Q: How does a nanobody grip a site where acidic loops lie beside exposed aromatic side chains? The target is UPF0102 protein H0V00_01605 from the Terrabacteria group, possibly a single domain of it.

Target: MTRTARQGLGAAGERLARRHLEEQGFTFLAANWRYAGGELDLVMRDGDVLIFVEVKTRRGERLGAAEESLTPVQAGRLLRAAQLFLAARPEFADTFWRIDLMAITLGPSGAVSRLTHIPNAVQSP

Starting nanobody: QVQLQESGGGLVQAGGSLRLSCAASGTDISIYIMGWYRQAPGKQREWVAGITRSGRTQYADFVKGRFTISRDNAKNTVFLQMNSLKPEDTAVYYCNRVLGMLPGGLPPWGKGTQVTVSS

Predicted complex (target, then binder):
């Protein structure tokens, strides 16, 4: 898979993840946020809870249980990025927040063949 | 230095109630989101409930309306009213300053208070 095709796959996955969450009643705040080495794919709000969403997208059935989980390194990176986002936004100082994982598998046509939403995927620092 | 002292635990029959208290010193809880956590033997600590500085509350799904978190900032104290207790609620309960809805609050931790629910 070329770099451009991989970038397009990630962008498609993000759009599908956002759409799915909006259908569940979440509201959109930001996508592809980058600051001071921190990166966040999707920032959503579910009522009074701020949700940082990591999106993993692939084609076919090559992803297993490992692709539907976060390694300790990935979890640490996301926690730091979330804290950077919050530090820049005092309006969220009195707000609950969590980090979710969304794993999306696309079929040949680009339609979603599997979608797994794992709430609160960062459990241990 | 920050100290958190949990109390109010004990042995209770299923369906019973307990009220937990958390007295804080060395920190002013009025400037923090506060929460309750629990840890059963062999399990990771998990977030149970939280209360913002303005009094908004959130609860883990397993609570199902059985617990109520509250705070008294003048007494620097947080409470957890636990009703309709089940054996699966058996754990050591801790309060802390909240860091997200994560199991990791802001160190230090107190010793906790044991809640044991018999069937």
């Amino acid at each position: 898979m070329t770099r451009t095709a991989r970038q397009g796959l990630g962008a498609a996955g993000e759009r599908l993840a956002r759409r799915h969450l909006e259908e569940q009643g979440f509201t959109f705040l930001a996508a592809n946020w980058r600051y001071a080495g921190g990166e966040l794919d999707l920032v959503m709000r579910d009522g009074d809870v701020l949700i940082f969403v990591e999106v993993k997208t692939r084609r076919g059935e090559r992803l297993g249980a490992a692709e539907e989980s976060l390694t300790p390194v990935q979890a640490g990176r996301l926690l730091r990025a979330a804290q950077l986002f919050l530090a820049a936004r005092p309006e969220f100082a009195d707000t609950f927040w969590r980090i979710d994982l969304m794993a999306i598998t696309l079929g040949p046509s680009g339609a979603v063949s599997r979608l797994t939403h794992i709430p609160n995927a960062v459990q241990s620092p | 230095q920050v100290q958190l002292q949990e109390s109010g635990g004990g042995l209770v029959q299923a369906g019973g109630s307990l009220r937990l208290s958390c007295a804080a010193s060395g920190t002013d809880i009025s400037i923090y989101i506060m929460g309750w956590y629990r840890q059963a033997p062999g399990k990771q600590r998990e977030w149970v409930a939280g209360i913002t500085r303005s009094g908004r509350t959130q609860y883990a799904d397993f609570v199902k309306g059985r617990f109520t978190i509250s705070r008294d900032n003048a007494k620097n104290t947080v409470f957890l009213q636990m009703n309709s207790l089940k054996p699966e609620d058996t754990a050591v309960y801790y309060c802390n300053r909240v860091l997200g809805m994560l199991p990791g609050g802001l160190p230090p931790w107190g010793k906790g208070t044991q809640v044991t629910v018999s069937s």

A: Charged groups need polar partners, while rings favor nonpolar cover. All structures and binding effects here are computed, not measured. Numbering is sequential along each chain, not by an antibody scheme. Substitutions are always in the binder, and the reference is the best design so far.

Q: Binder R56 forms salt bridges with target D48 and D94. In CDR3, G100 grazes target W97, and M101 lies against target V49 and F96 through R98. Is R56P+G100W+M101F predicted to enhance affinity, reduce it or be neutral?

A: Reduce it sharply, with no reliable binding geometry. Proline cannot form salt bridges, and two new rings may crowd CDR3.

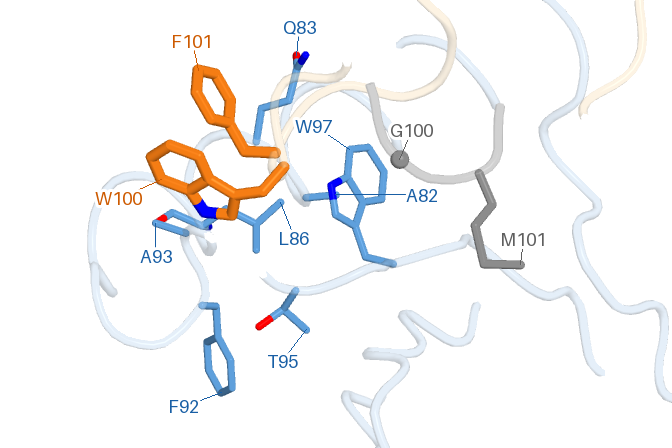
M101F and G100W overlaid on the reference pose near target T95 and W97, with old side chains gray, new ones orange and target residues blue. Here and below, any dashes link polar atoms that lie close in one sampled model; the discussion ignores those that don't recur across predictions.

Q: In CDR2, T57 brushes target F96, and Q58 rests on target V49 and F96. Would T57I+Q58Y be expected to outcompete the reference?

A: No, it would plausibly lose badly. No convincing complex emerges, perhaps because the larger side chains fit poorly.

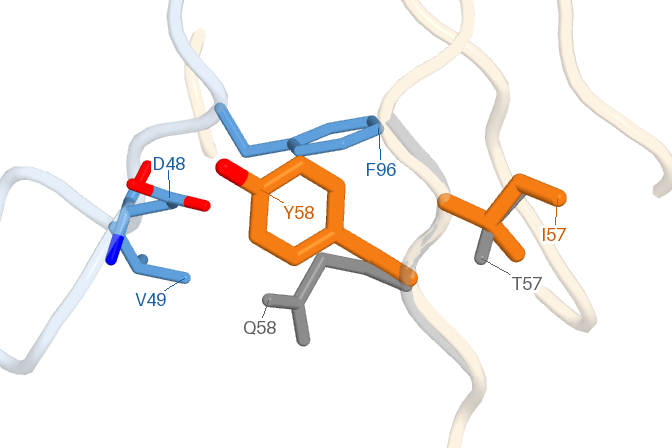
Q58Y and T57I overlaid on the reference pose beside target D48, V49 and F96.

Q: Binder G50 skims target F96, and L102 covers target W97 and V122. Should G50D+L102F raise or lower predicted binding?

A: Lower it greatly, leaving the placement uncertain. A carboxylate beside the target's ring could be costly to bury.

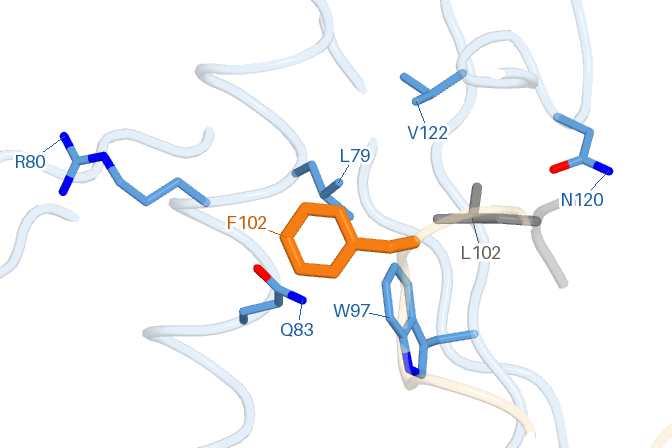
L102F overlaid on the reference pose near target L79, W97 and V122.

Q: I33 in CDR1 lies across target D94, T95 and F96. Might I33V+G50N+G100N, which also replaces both lightly contacting glycines, bind more poorly?

A: Yes, far poorer binding is expected, without a dependable pose. Valine offers less surface, and the glycine sites may lack room for asparagine.

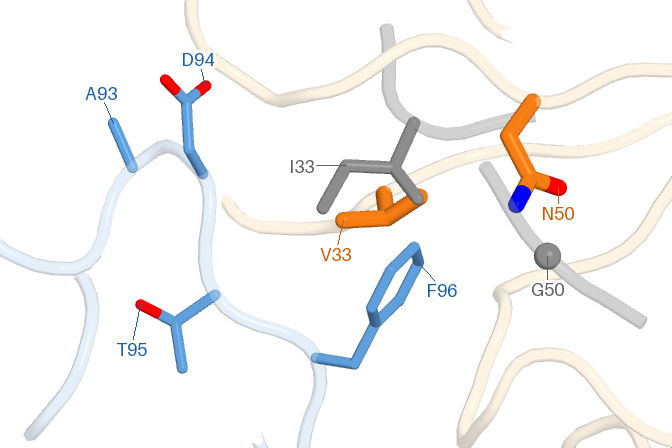
I33V and G50N beside target D94, T95 and F96.

Q: Binder I51 only grazes target F96. How is I33V+I51D+G100N classified, with the other two edits facing target D94 through W97?

A: Strongly affinity-reducing in the prediction, with no settled geometry. Position 51 usually faces a nanobody's core, where aspartate could disturb the fold.

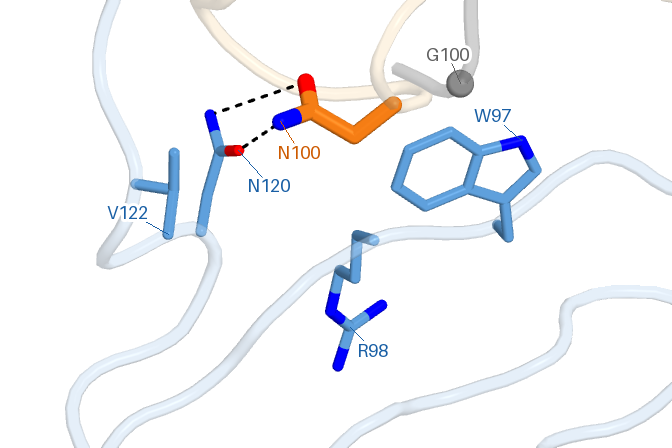
G100N near target W97, R98 and N120.

Q: R56K+M101I alters the arginine bridging target D48 and D94, and the methionine whose backbone bonds to target W97 and N120. Would it outcompete the reference?

A: No, it is predicted to lose heavily. K56 keeps only the bridge to target D48. I101 touches target L79, W97 and S124 but loses those backbone bonds. Lysine probably cannot reproduce arginine's spread of donors, though either substitution could be responsible.

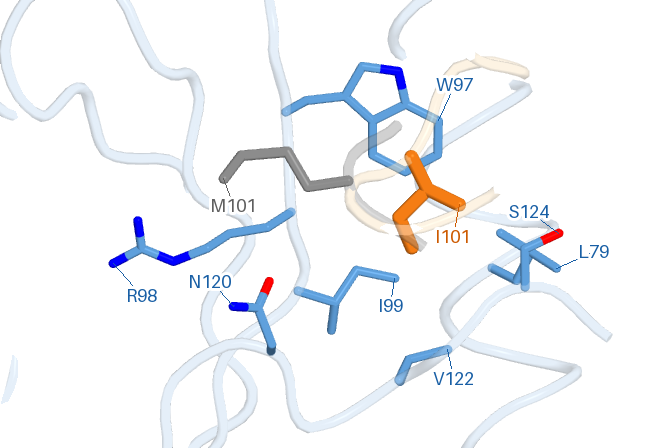
M101I among target L79, W97 and S124.

Q: Binder T52 sits against target D94 and F96, and T57 is marginal to that ring. Does T52P+T57Y raise or lower expected binding?

A: Most likely it lowers it steeply, and no trustworthy arrangement appears. Proline may distort CDR2.

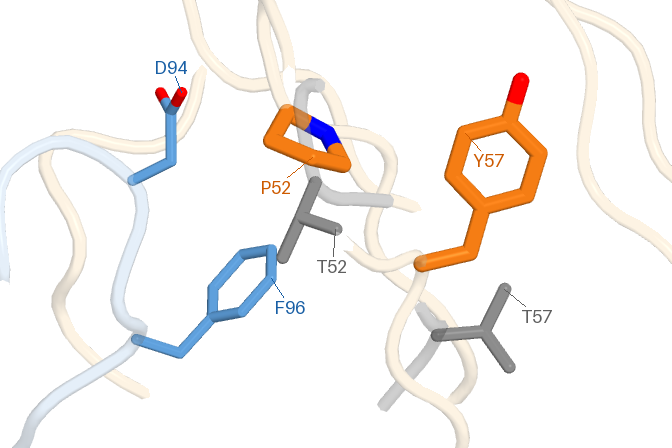
T52P and T57Y beside target D94 and F96.

Q: Binder R53 holds target D94 through a salt bridge and a backbone hydrogen bond, while G50 lies just by target F96. Might G50T+R53K bind more poorly?

A: Yes, much more poorly in the prediction, with its position unresolved. Lysine preserves the charge, so crowding at 50 is one possible cause.

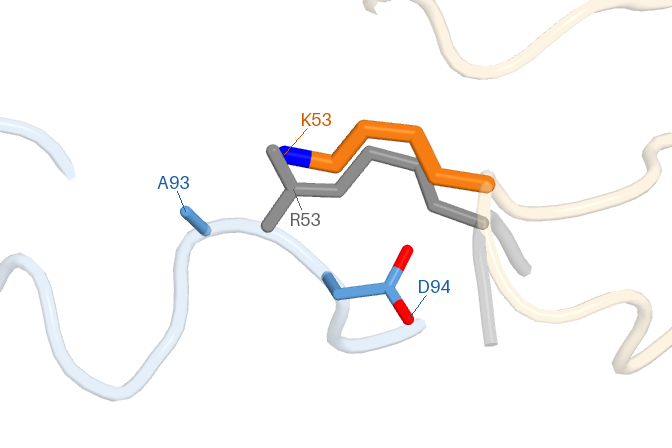
R53K beside target A93 and D94.

Q: Binder S54 hydrogen-bonds to target D94, I33 covers target D94 through F96, and L102 meets target W97 and V122. Where does I33L+S54G+L102A fall?

A: Predicted affinity drops substantially, and no clear pose remains. Losing a hydroxyl and trimming a nonpolar contact could both contribute.

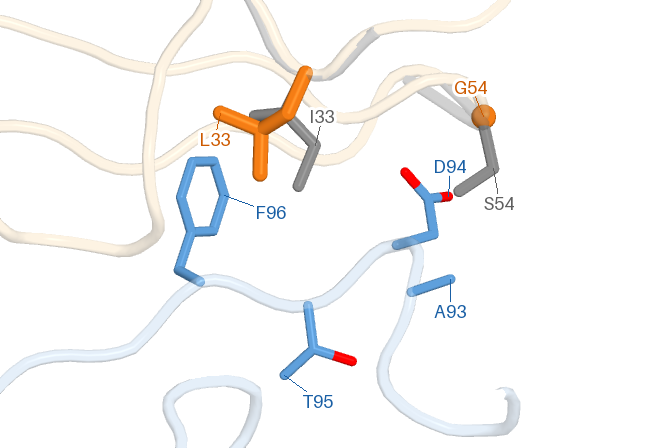
I33L and S54G overlaid on the reference pose near target D94, T95 and F96.

Q: G50W+M101F+L102T changes the glycine near target F96 and two residues against target W97. Could it outcompete the reference?

A: No, it is modelled as far weaker, with no credible docking. Added rings need space that this interface may lack.

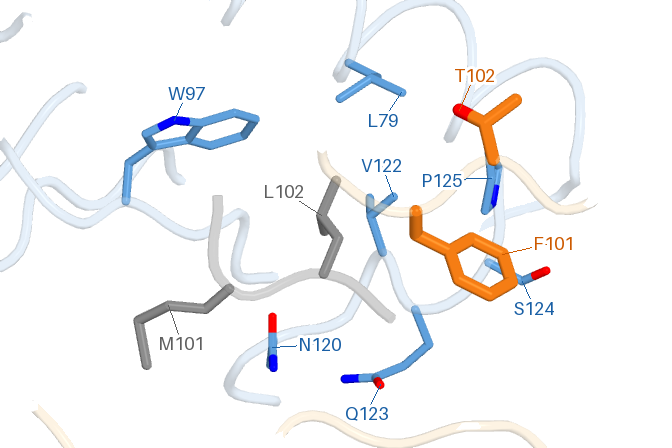
M101F and L102T overlaid on the reference pose near target L79, W97 and V122.

Q: I33F+I51V+L102I changes the cover over target D94 through F96, a faint contact with target F96, and the leucine on target W97 and V122. Is binding expected to rise or fall?

A: Rise, most likely, and this mutant becomes the reference. F33 keeps the same partners, and V51 stays peripheral. I102 now meets target F96, and both it and G100 pair with the backbone of target W97. T52 gains a hydrogen bond to target D94, while R53 trades its salt bridge for a bond to the target A93 backbone. Better strand pairing may explain the gain, but no substitution is isolated.

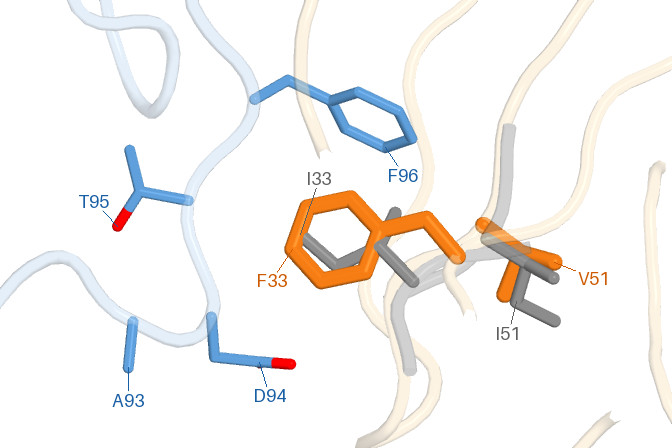
I33F and I51V near target D94, T95 and F96.

Q: In this reference, S54 and R56 hydrogen-bond to target D94, and G50 still skims target F96. Might G50L+S54T+R56N bind more poorly?

A: Yes, much poorer binding is expected. T54 and N56 both bond to target D94, and L50 presses on target F96. But the binder shifts, pulling T52 off target F96 and Q58 off target V49. Leucine may wedge the surfaces apart.

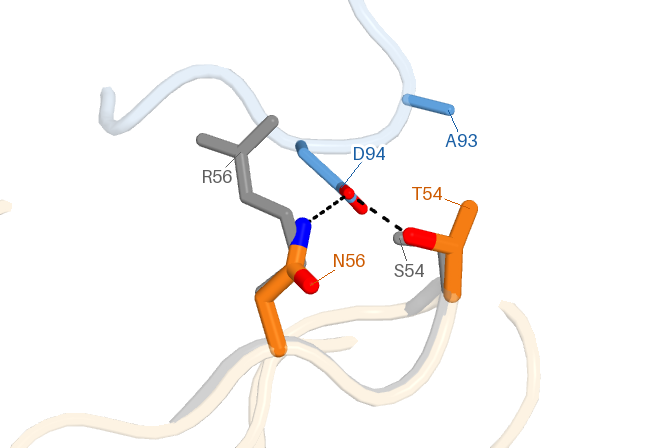
R56N and S54T near target A93 and D94, with the earlier binder overlaid on the new pose.

Q: Binder R53 bonds to target A93 and D94, while L99 now only brushes target W97. How is R53I+L99S classified?

A: Affinity-reducing, by prediction. I53 keeps its backbone bond to target D94 but loses the one to target A93, and S99 stays marginal. Removing a positive charge near an acidic loop may contribute.

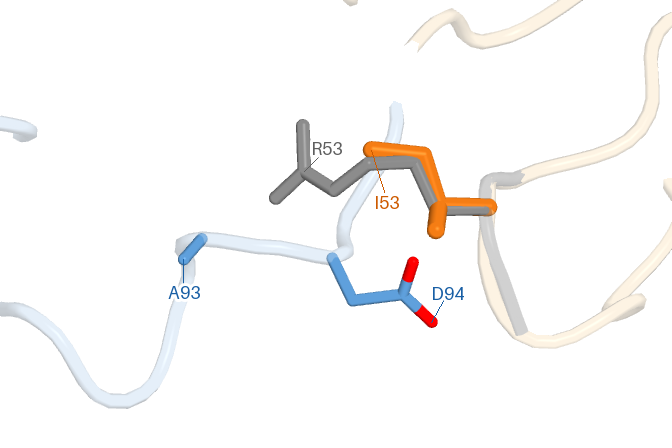
R53I beside target A93 and D94.

Q: Binder T52 and S54 bond to target D94, and I102 contacts target F96 and W97. Would T52W+S54F+I102M outcompete the reference?

A: No, it would plausibly lose by a wide margin, with no reliable pose. Bulky rings replace two hydroxyls that seem well suited to the target's carboxylate.

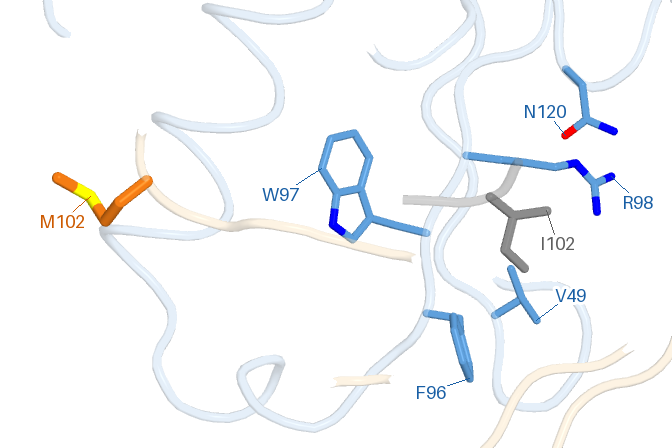
I102M overlaid on the reference pose near target V49, F96 and W97.

Q: Binder Q58 rests on target V49 and F96, and P103 on target N120 and Q123. Should Q58E+P103G raise or lower predicted binding?

A: Raise it, most likely, so it becomes the reference. E58 keeps both contacts, G103 only grazes target Q123 and S124, and I102 gains target V49. Glycine may let CDR3 settle differently. The contacts do not fully explain the gain, since E58 also brings a like charge near target D48.

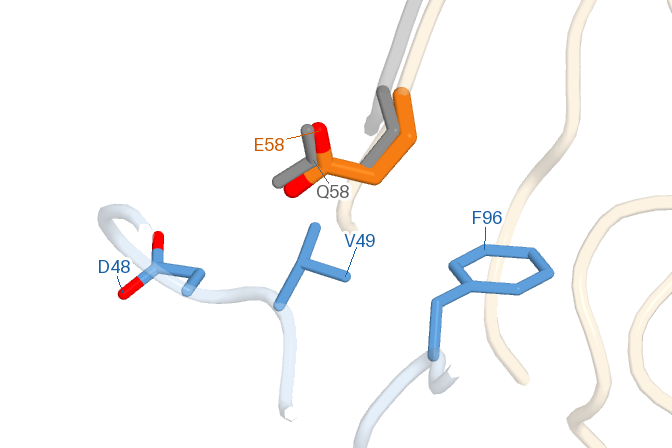
Q58E beside target D48, V49 and F96.

Q: Which design is best overall?

A: The one carrying I33F+I51V+Q58E+L102I+P103G. It is predicted to bind better than the start, with moderate confidence in its interface.

Final nanobody: QVQLQESGGGLVQAGGSLRLSCAASGTDISIYFMGWYRQAPGKQREWVAGVTRSGRTEYADFVKGRFTISRDNAKNTVFLQMNSLKPEDTAVYYCNRVLGMIGGGLPPWGKGTQVTVSS

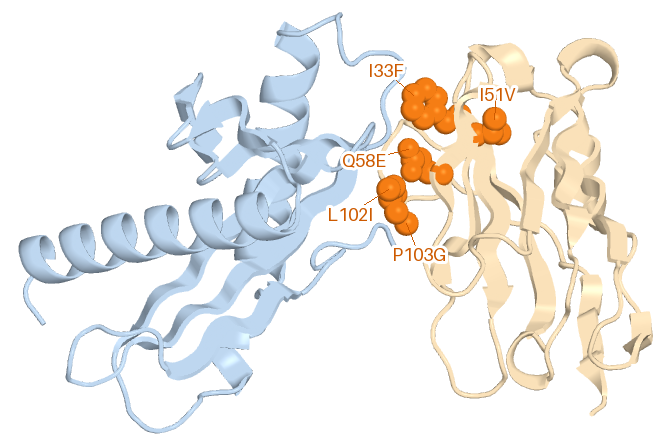
The final complex, with the target pale blue, the binder pale orange and side chains that differ from the start as orange spheres.

Q: What does this target want from a binder?

A: The predictions favor hydrogen-bond donors around target D94: small hydroxyls at binder 52 and 54, the backbone at 53, and arginine at 56, which also reaches target D48. They favor nonpolar cover for target F96 from F33 and I102, with E58 alongside, and M101 against target L79, W97 and V122. Binder G100 and I102 pair with the backbone of target W97, and glycine is accommodated at 103.

They argue against enlarging G50 or G100, placing proline or bulky rings in CDR2, and replacing R53, R56 or M101. Every mutant combines substitutions, so these preferences for individual positions remain inferences.